# Editing a minibinder against a shark utrophin-like protein

The target is utrophin-like isoform X3 from Stegostoma tigrinum, possibly a single domain of it.

Target sequence: MTRIQEYNVMPTEPTLEERAQRIAKAVRKQSIEVKENWEQLKTRASNWQKQVEKALEKLQQLQKALDDLEAHVITAEGVHTDQQPVGDLLIDSLQGHIDKTTVSAITLHFTYEQM

Starting binder: SEELEEAEELVEEIEEEFEEIGELSIEFLEKFQELQEVVERARRKGGMSEEDNEEIRELLRELREINREMVEAFERIRDLLKEIEEILSN

Predicted structure:
Amino acid sequence: MTRIQEYNVMPTEPTLEERAQRIAKAVRKQSIEVKENWEQLKTRASNWQKQVEKALEKLQQLQKALDDLEAHVITAEGVHTDQQPVGDLLIDSLQGHIDKTTVSAITLHFTYEQM
Amino acid sequence: SEELEEAEELVEEIEEEFEEIGELSIEFLEKFQELQEVVERARRKGGMSEEDNEEIRELLRELREINREMVEAFERIRDLLKEIEEILSN
């Protein structure tokens, strides 16, 4: 009986203490992996927050430029609705406002982020 | 963990908003090119007709609308990021 019992207990079956130790190690490993995932999400969120704030600033500048362009067009209509109103000055002002914005930079930046 | 999964679902929503912004950006560029063409045409003929003024106003209105839609999408992303921050602060 004794000799057979020792043979049957050989390393094919871990003890209760060995199983408890493996469970504790697995729990610690999962805790570390969760913390690493949490830190990764925190970093992604921080980077996105910076990108979002920059984008909102550029879109606000673009909105102001579009408002200025529209005001120039309205002014021209108010002077002569059926006549040629302002000519080259209005055209140059429109182009100047468009050039001041970074529309293509903003658009390309976010297109790359999505790609 | 359940909290991490909730944050990951919010990440998926943010990615969908970035995709919408990308599509809106392309629309903006196309309309902006139309505006530039009208301006260049007026420059070549030495002035703007009433028809040119109306076309420019319409294009500016469409550009402002696309810009507003992009702002609203970014504002939704900002709100989603606040939700993620709250989850990750615990």

All structures and binding effects described here are computed predictions; none has been measured.

## Around the target's Trp48 and Trp38

E19L+E50N against the incumbent, here the starting design, is a tie in predicted binding. Binder Glu19, in the first helix, has no lasting contact, and Leu19 only grazes target Tyr112. In the second helix, Asn50 removes a negative charge near target Glu77 and brushes target His80. Easing that repulsion brings no evident gain. A tie leaves the incumbent in place, so neither edit is kept.

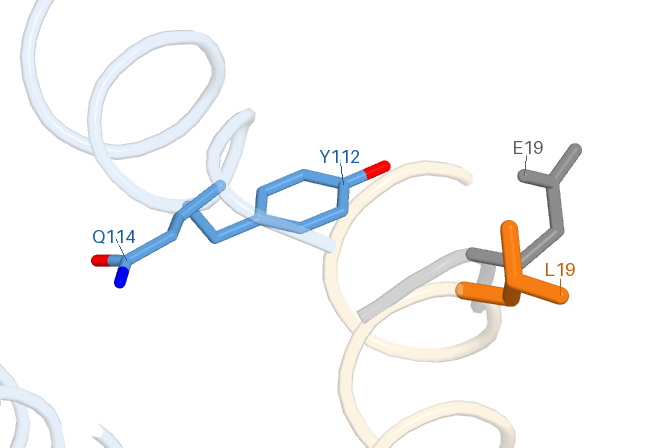
E19L near target Tyr112 and Gln114, with the old side chain gray, the new one orange and target residues blue. Throughout, dashed lines are the polar contacts of just the one model drawn; the text goes by what most predictions agree on, which may be fewer bonds.

After E8D+F18Y, predicted affinity holds at the incumbent's level. Neither acid at binder position 8 engages the target. Binder Phe18 rests against target Trp48, while Tyr18 also reaches target Tyr112 and Met115 and makes a backbone hydrogen bond with Tyr112. Binder Leu88, however, loses its backbone hydrogen bond to target Trp38, and the changes may offset each other.

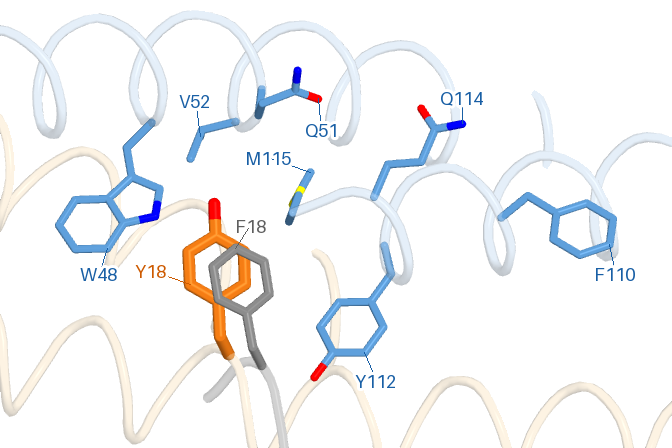
F18Y beside target Trp48, Tyr112 and Met115.

With V39N+L88M, the target is expected to be bound as well as by the incumbent. Binder Asn39 preserves valine's contact with target Ile91, and its amide adds hydrogen bonds to target Asp88 and the Val86 backbone. Near the binder's C-terminus, Met88 still meets target Trp38 and Lys42 but gives up leucine's contact with target Leu41 and the backbone hydrogen bond.

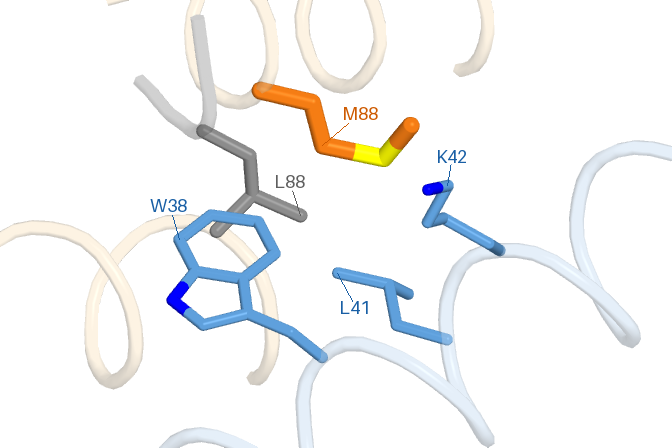
L88M with target Trp38, Leu41 and Lys42.

The computed effect of L4M+L81I on binding is neutral. Near the binder's N-terminus, Met4 keeps leucine's contact with target Trp38 and extends to Asn37. In the second helix, Ile81 holds on to target Trp48 and Gln49 but no longer reaches Ala45. Both edits preserve hydrophobic character, which probably explains the tolerance.

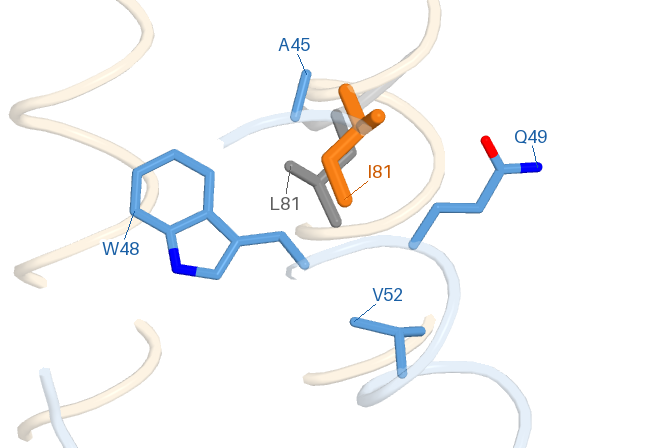
L81I among target Ala45, Trp48 and Gln49.

V11I+R57K draws with the incumbent in predicted binding. Binder Val11 lies against target Trp48, and isoleucine's extra carbon also reaches target Leu41. Binder Lys57 retains arginine's salt bridge to target Glu77 and lays its chain along that residue and Val73. Either positive side chain appears to serve.

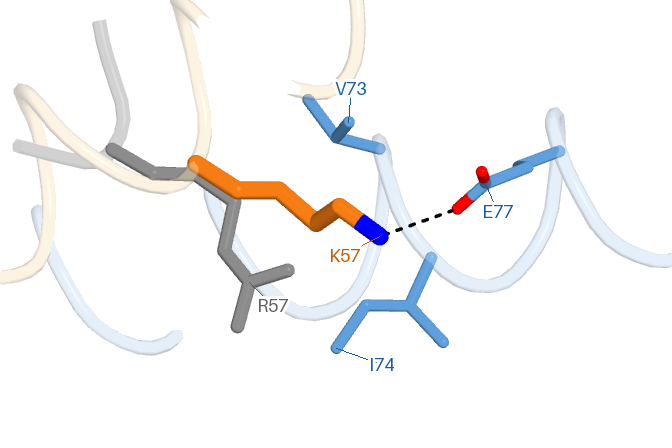
R57K facing target Val73 and Glu77.

Modelled affinity is maintained following E8Q+F18L. Binder Gln8 merely skims target Asn37. Binder Leu18 keeps phenylalanine's contact with target Trp48 and gains the same links to Tyr112 and Met115 that tyrosine did, while the backbone hydrogen bond of binder Leu88 again disappears. Position 18 seems not to require an aromatic ring.

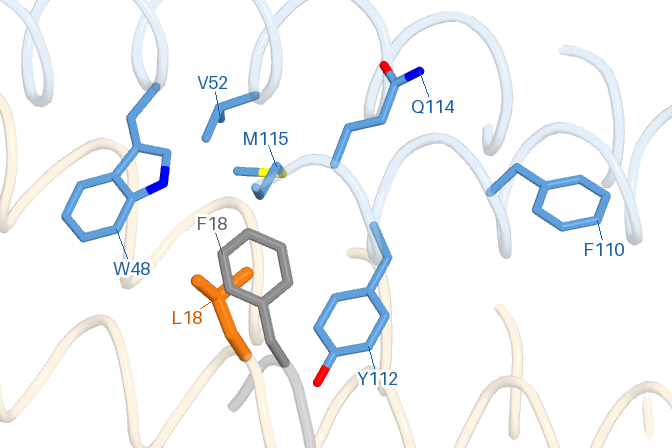
F18L beside target Trp48, Tyr112 and Met115.

## The target's Leu59 and the surfaces on either side

Following E15G+N67F, the target is predicted to be bound less well than by the incumbent, and the mutant is discarded. Gly15 forfeits the salt bridge between binder Glu15 and target Arg44; glycine also tends to destabilize helices. Binder Asn67 hydrogen-bonds to target Gln63 and the Leu59 backbone, whereas Phe67 offers only nonpolar contact with Leu59, Leu62 and Gln63. Its binder neighbours Leu63, Arg64 and Met70 lose contacts, perhaps displaced by the rigid ring. Either edit could be responsible.

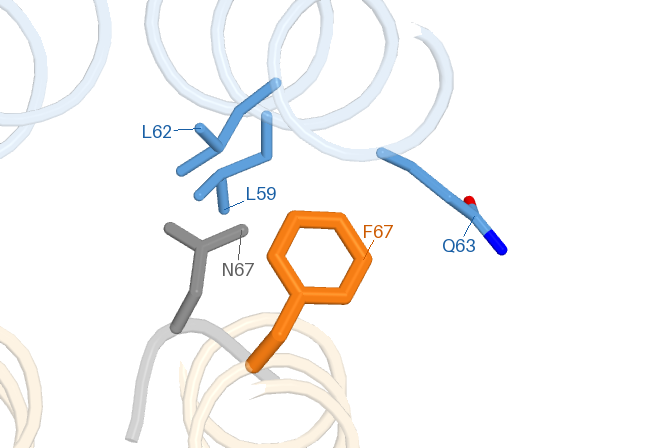
N67F against target Leu59, Leu62 and Gln63.

R78Y+L88R has no net effect on predicted binding. Binder Tyr78 exchanges arginine's salt bridge to target Glu53 for packing against Gln49, Val52 and Glu53. Binder Arg88 stays against target Trp38, but loses target Leu41 and the backbone hydrogen bond, and puts a positive charge beside target Lys42. New contacts from binder Ala7, Val11 and Ile87 may compensate.

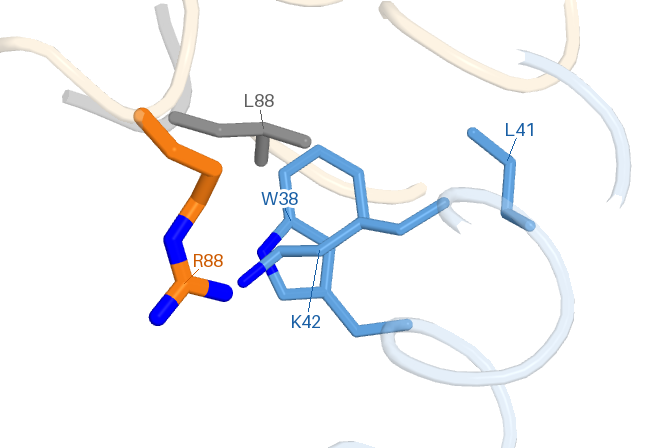
L88R with target Trp38, Leu41 and Lys42.

Between R43M+V71I and the incumbent, predicted binding is even. Binder Arg43 touches target Ile91 and pairs with Asp92; Met43 does neither, only brushing target Gln84 and Asp88. At binder position 71, isoleucine keeps target Leu59 and trades Leu56 for Gln60. The lost salt bridge appears dispensable in this combination.

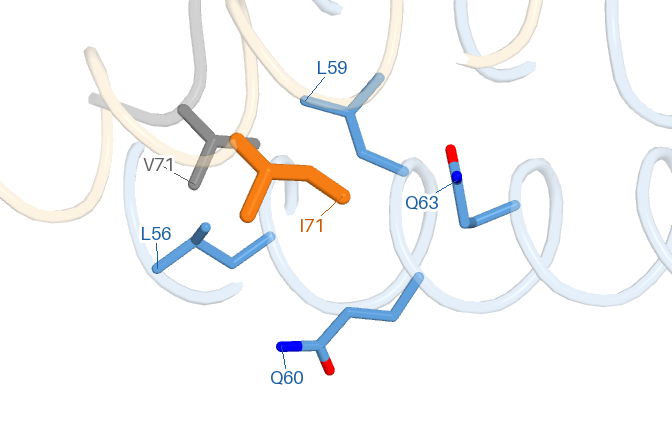
V71I near target Leu56, Leu59 and Gln60.

Predicted affinity rises following N67M+M70E, and this mutant becomes the incumbent. Binder Met67 gives up asparagine's hydrogen bonds and spreads across target Leu59, Leu62, Gln63 and Leu66. Its flexible chain may fit this leucine-rich surface better than a phenylalanine ring. Binder Glu70 keeps methionine's contact with target Leu59, while also touching and hydrogen-bonding to target Tyr112. In the binder's first helix, Ile21 gains target Tyr112 and Ser25 hydrogen-bonds to target His109. This comparison cannot divide the credit between the edits.

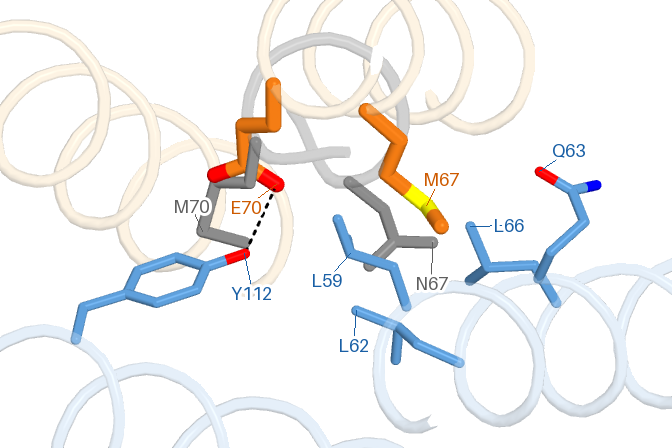
N67M+M70E among target Leu59, Leu62, Gln63, Leu66 and Tyr112.

## The acidic stretch from the target's Asp67 to Glu77

With E50Y+N53M, the target should be bound as well as by the new incumbent, according to the prediction. Binder Tyr50 removes the like charge near target Glu77 but scarcely reaches His80. Binder Met53 loses asparagine's hydrogen bond to Glu77 and shifts from target Val73 toward Ala76 and His80, rearranging the contacts without evident benefit.

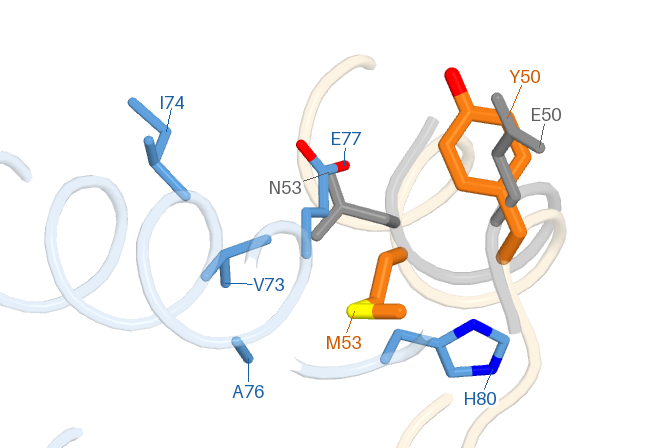
E50Y+N53M near target Val73, Ala76, Glu77 and His80.

The predicted effect of E50P+R64K is nil. Binder Pro50 makes no lasting target contact, and its place at the start of the second helix is one where proline is often tolerated. Removing Glu50 has again failed to help. Binder Lys64 reproduces arginine's salt bridges to target Asp67 and Glu70, suggesting that charge matters more here than shape.

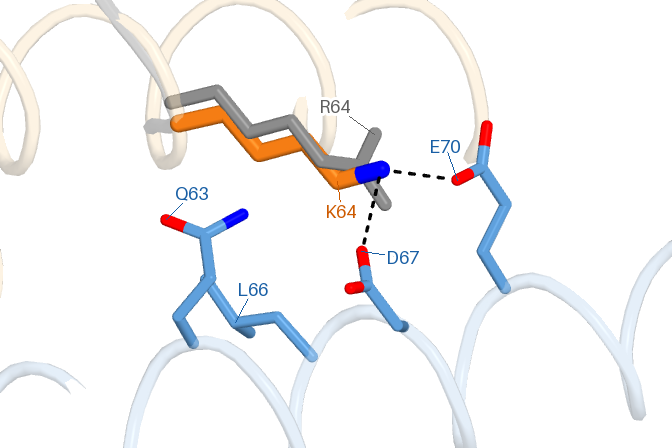
R64K opposite target Asp67 and Glu70.

R64K+L88M versus the incumbent is another tie in computed binding. Binder Lys64 again pairs with target Asp67 and Glu70, this time also leaning on Leu66. Binder Met88 retains target Trp38 and Lys42 but loses Leu41 and the backbone hydrogen bond, as before.

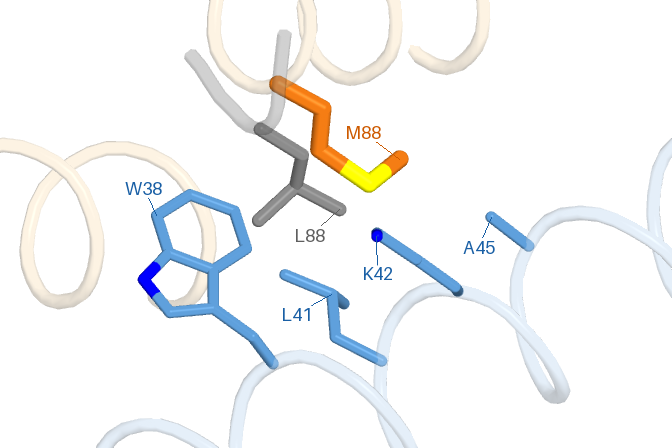
L88M with target Trp38, Leu41, Lys42 and Ala45.

## From the target's Trp48 to Tyr112

Expected affinity stays level with the incumbent's after V71N+E85D. Binder Val71 now only grazes target Leu56 and Leu59, as does Asn71, and shortening binder Glu85 removes just a faint touch on target Gln49. The hydrogen bond from binder Glu70 to target Tyr112 also vanishes, so that bond alone is unlikely to explain the earlier gain.

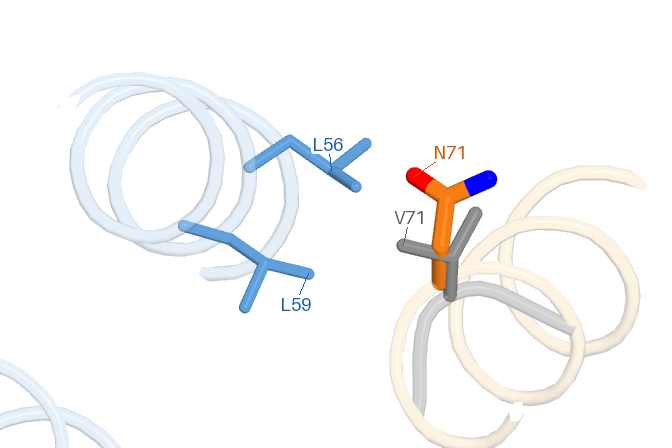
V71N near target Leu56 and Leu59.

Following I14F+L81D, the target is predicted to be held more weakly than by the incumbent, which therefore stays. Binder Phe14 keeps isoleucine's contact with target Trp48 and adds Val52, but binder Glu15 and Phe18 lose their packing against Trp48, possibly through crowding. Binder Asp81 retains only target Gln49, abandoning Ala45 and Trp48. A short, charged side chain is a poor substitute for leucine on a nonpolar patch, although either edit may contribute to the decline.

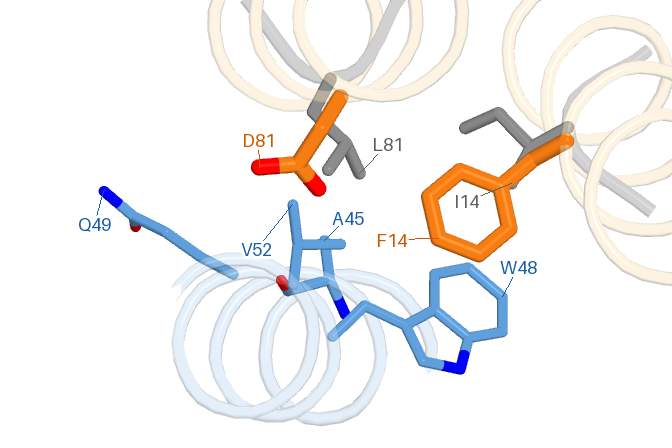
I14F+L81D around target Ala45, Trp48, Gln49 and Val52.

The modelled effect of V11I+E70M on binding is unfavorable, and the mutant is dropped. Binder Ile11 again adds target Leu41 to its Trp48 contact. Restoring methionine at binder position 70 preserves contact with target Leu59 but loses both the packing and the hydrogen bond with target Tyr112, from which binder Ser25 also withdraws. Because V11I was tolerated in an earlier mutant, the loss of Glu70 is the likelier cause.

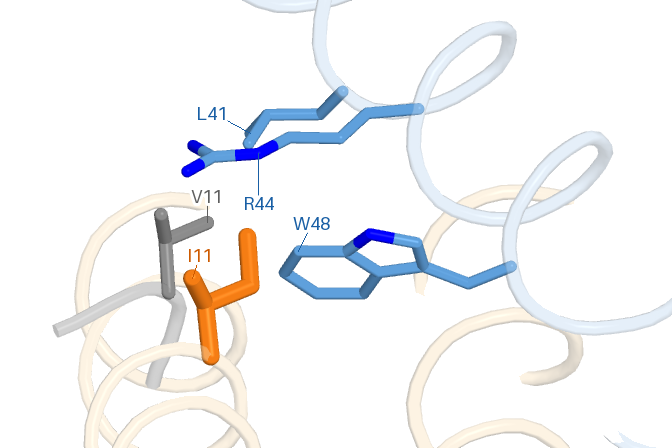
V11I beside target Leu41, Arg44 and Trp48.

## Along the target's helix from Ile98 to Tyr112, and back to Trp38

I21V+L35P comes out level with the incumbent in predicted binding. The smaller binder Val21 still reaches target Tyr112. Binder Pro35 keeps only a trace of leucine's contact with target Ile98. Proline within a helix usually costs stability, and the contacts do not explain why it is tolerated here.

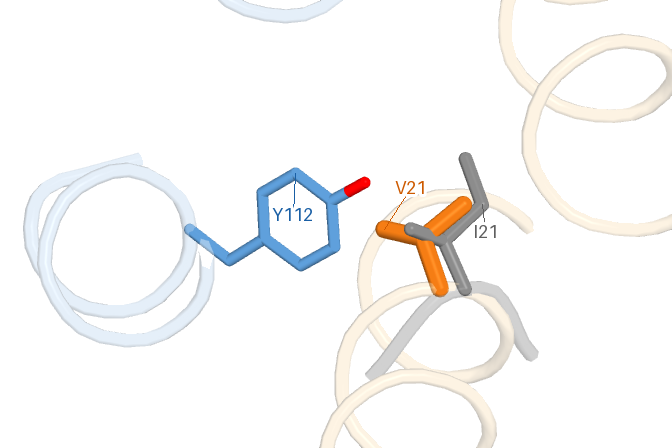
I21V next to target Tyr112.

Computed affinity increases with F32M+F74M, and the mutant takes over as incumbent. Binder Met32 retains target Ile98 and Thr101 but releases phenylalanine's contacts with Leu69 and Thr102. Binder Met74 keeps target Val52, Ala55, Leu56, Tyr112 and Met115, giving up Leu59. Elsewhere, binder Gln36 gains a hydrogen bond to target Gln95, and binder Phe28 and Leu60 reach target Thr101 and Val73, respectively. Flexible side chains may let the helices settle more comfortably, but the contacts offer no clear explanation, and neither edit is tested alone.

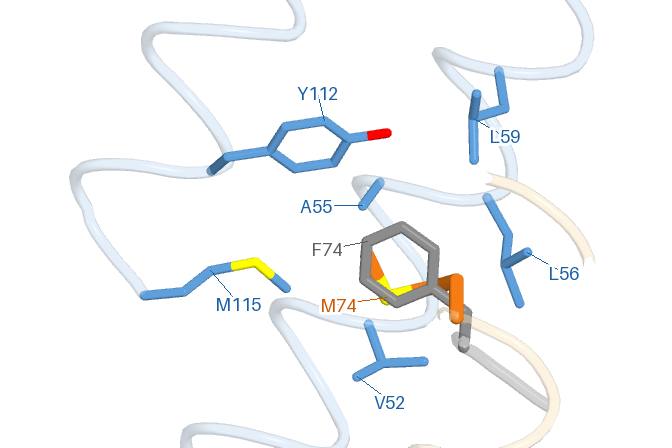
F74M among target Val52, Ala55, Leu56, Leu59, Tyr112 and Met115.

With I21A+L88F, the target is expected to be bound about as well as by the incumbent, so neither edit is carried forward. Even alanine at binder position 21 maintains contact with target Tyr112. Binder Phe88 covers the same target residues as leucine, Trp38, Leu41 and Lys42, so the larger ring finds no new partner.

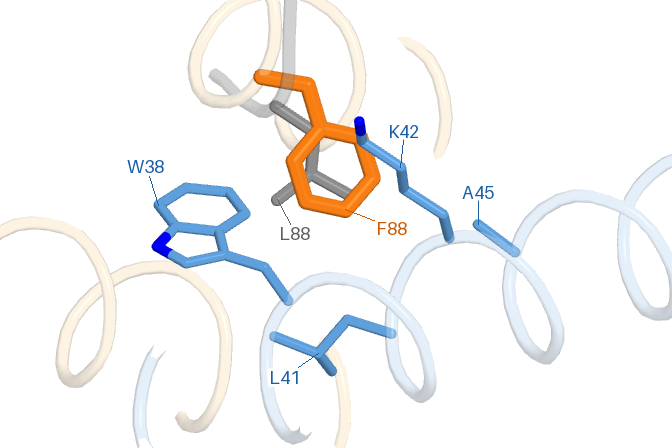
L88F with target Trp38, Leu41, Lys42 and Ala45.

## What the target wants from a binder

The best design carries F32M+N67M+M70E+F74M. It is predicted to bind better than the starting design, and its interface is modelled with confidence.

Final binder: SEELEEAEELVEEIEEEFEEIGELSIEFLEKMQELQEVVERARRKGGMSEEDNEEIRELLRELREIMREEVEAMERIRDLLKEIEEILSN

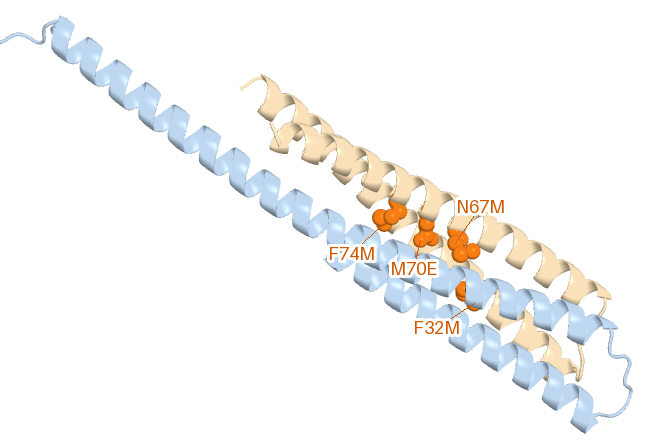
The whole final complex, with the target pale blue, the binder pale orange and side chains that differ from the start as orange spheres.

The predictions favor a long, largely hydrophobic binding face. Binder Val11, Ile14, Phe18 and Leu81 surround target Trp48, while binder Leu4 and Leu88 cover target Trp38. Binder Met74 spans target Val52, Ala55, Leu56, Tyr112 and Met115; binder Met67 meets target Leu62 and Gln63; and binder Met32 rests on target Ile98 and Thr101. Methionine is favored at these three positions, though each was introduced with another edit.

Among polar residues, the best support is for binder Glu70, which lies against target Leu59 and Tyr112. Binder Glu15 complements target Arg44, and either arginine or lysine at binder positions 57 and 64 suits the target's Glu77, Asp67 and Glu70. Binder positions 8, 21, 50, 71 and 88 accept varied side chains without predicted gain.

The predictions argue against returning position 70 to methionine, against combining glycine at 15 with phenylalanine at 67, and against combining phenylalanine at 14 with aspartate at 81. They favor preserving the nonpolar cover of target Trp48 and the approach to target Tyr112, with flexible hydrophobic side chains along the middle of the interface.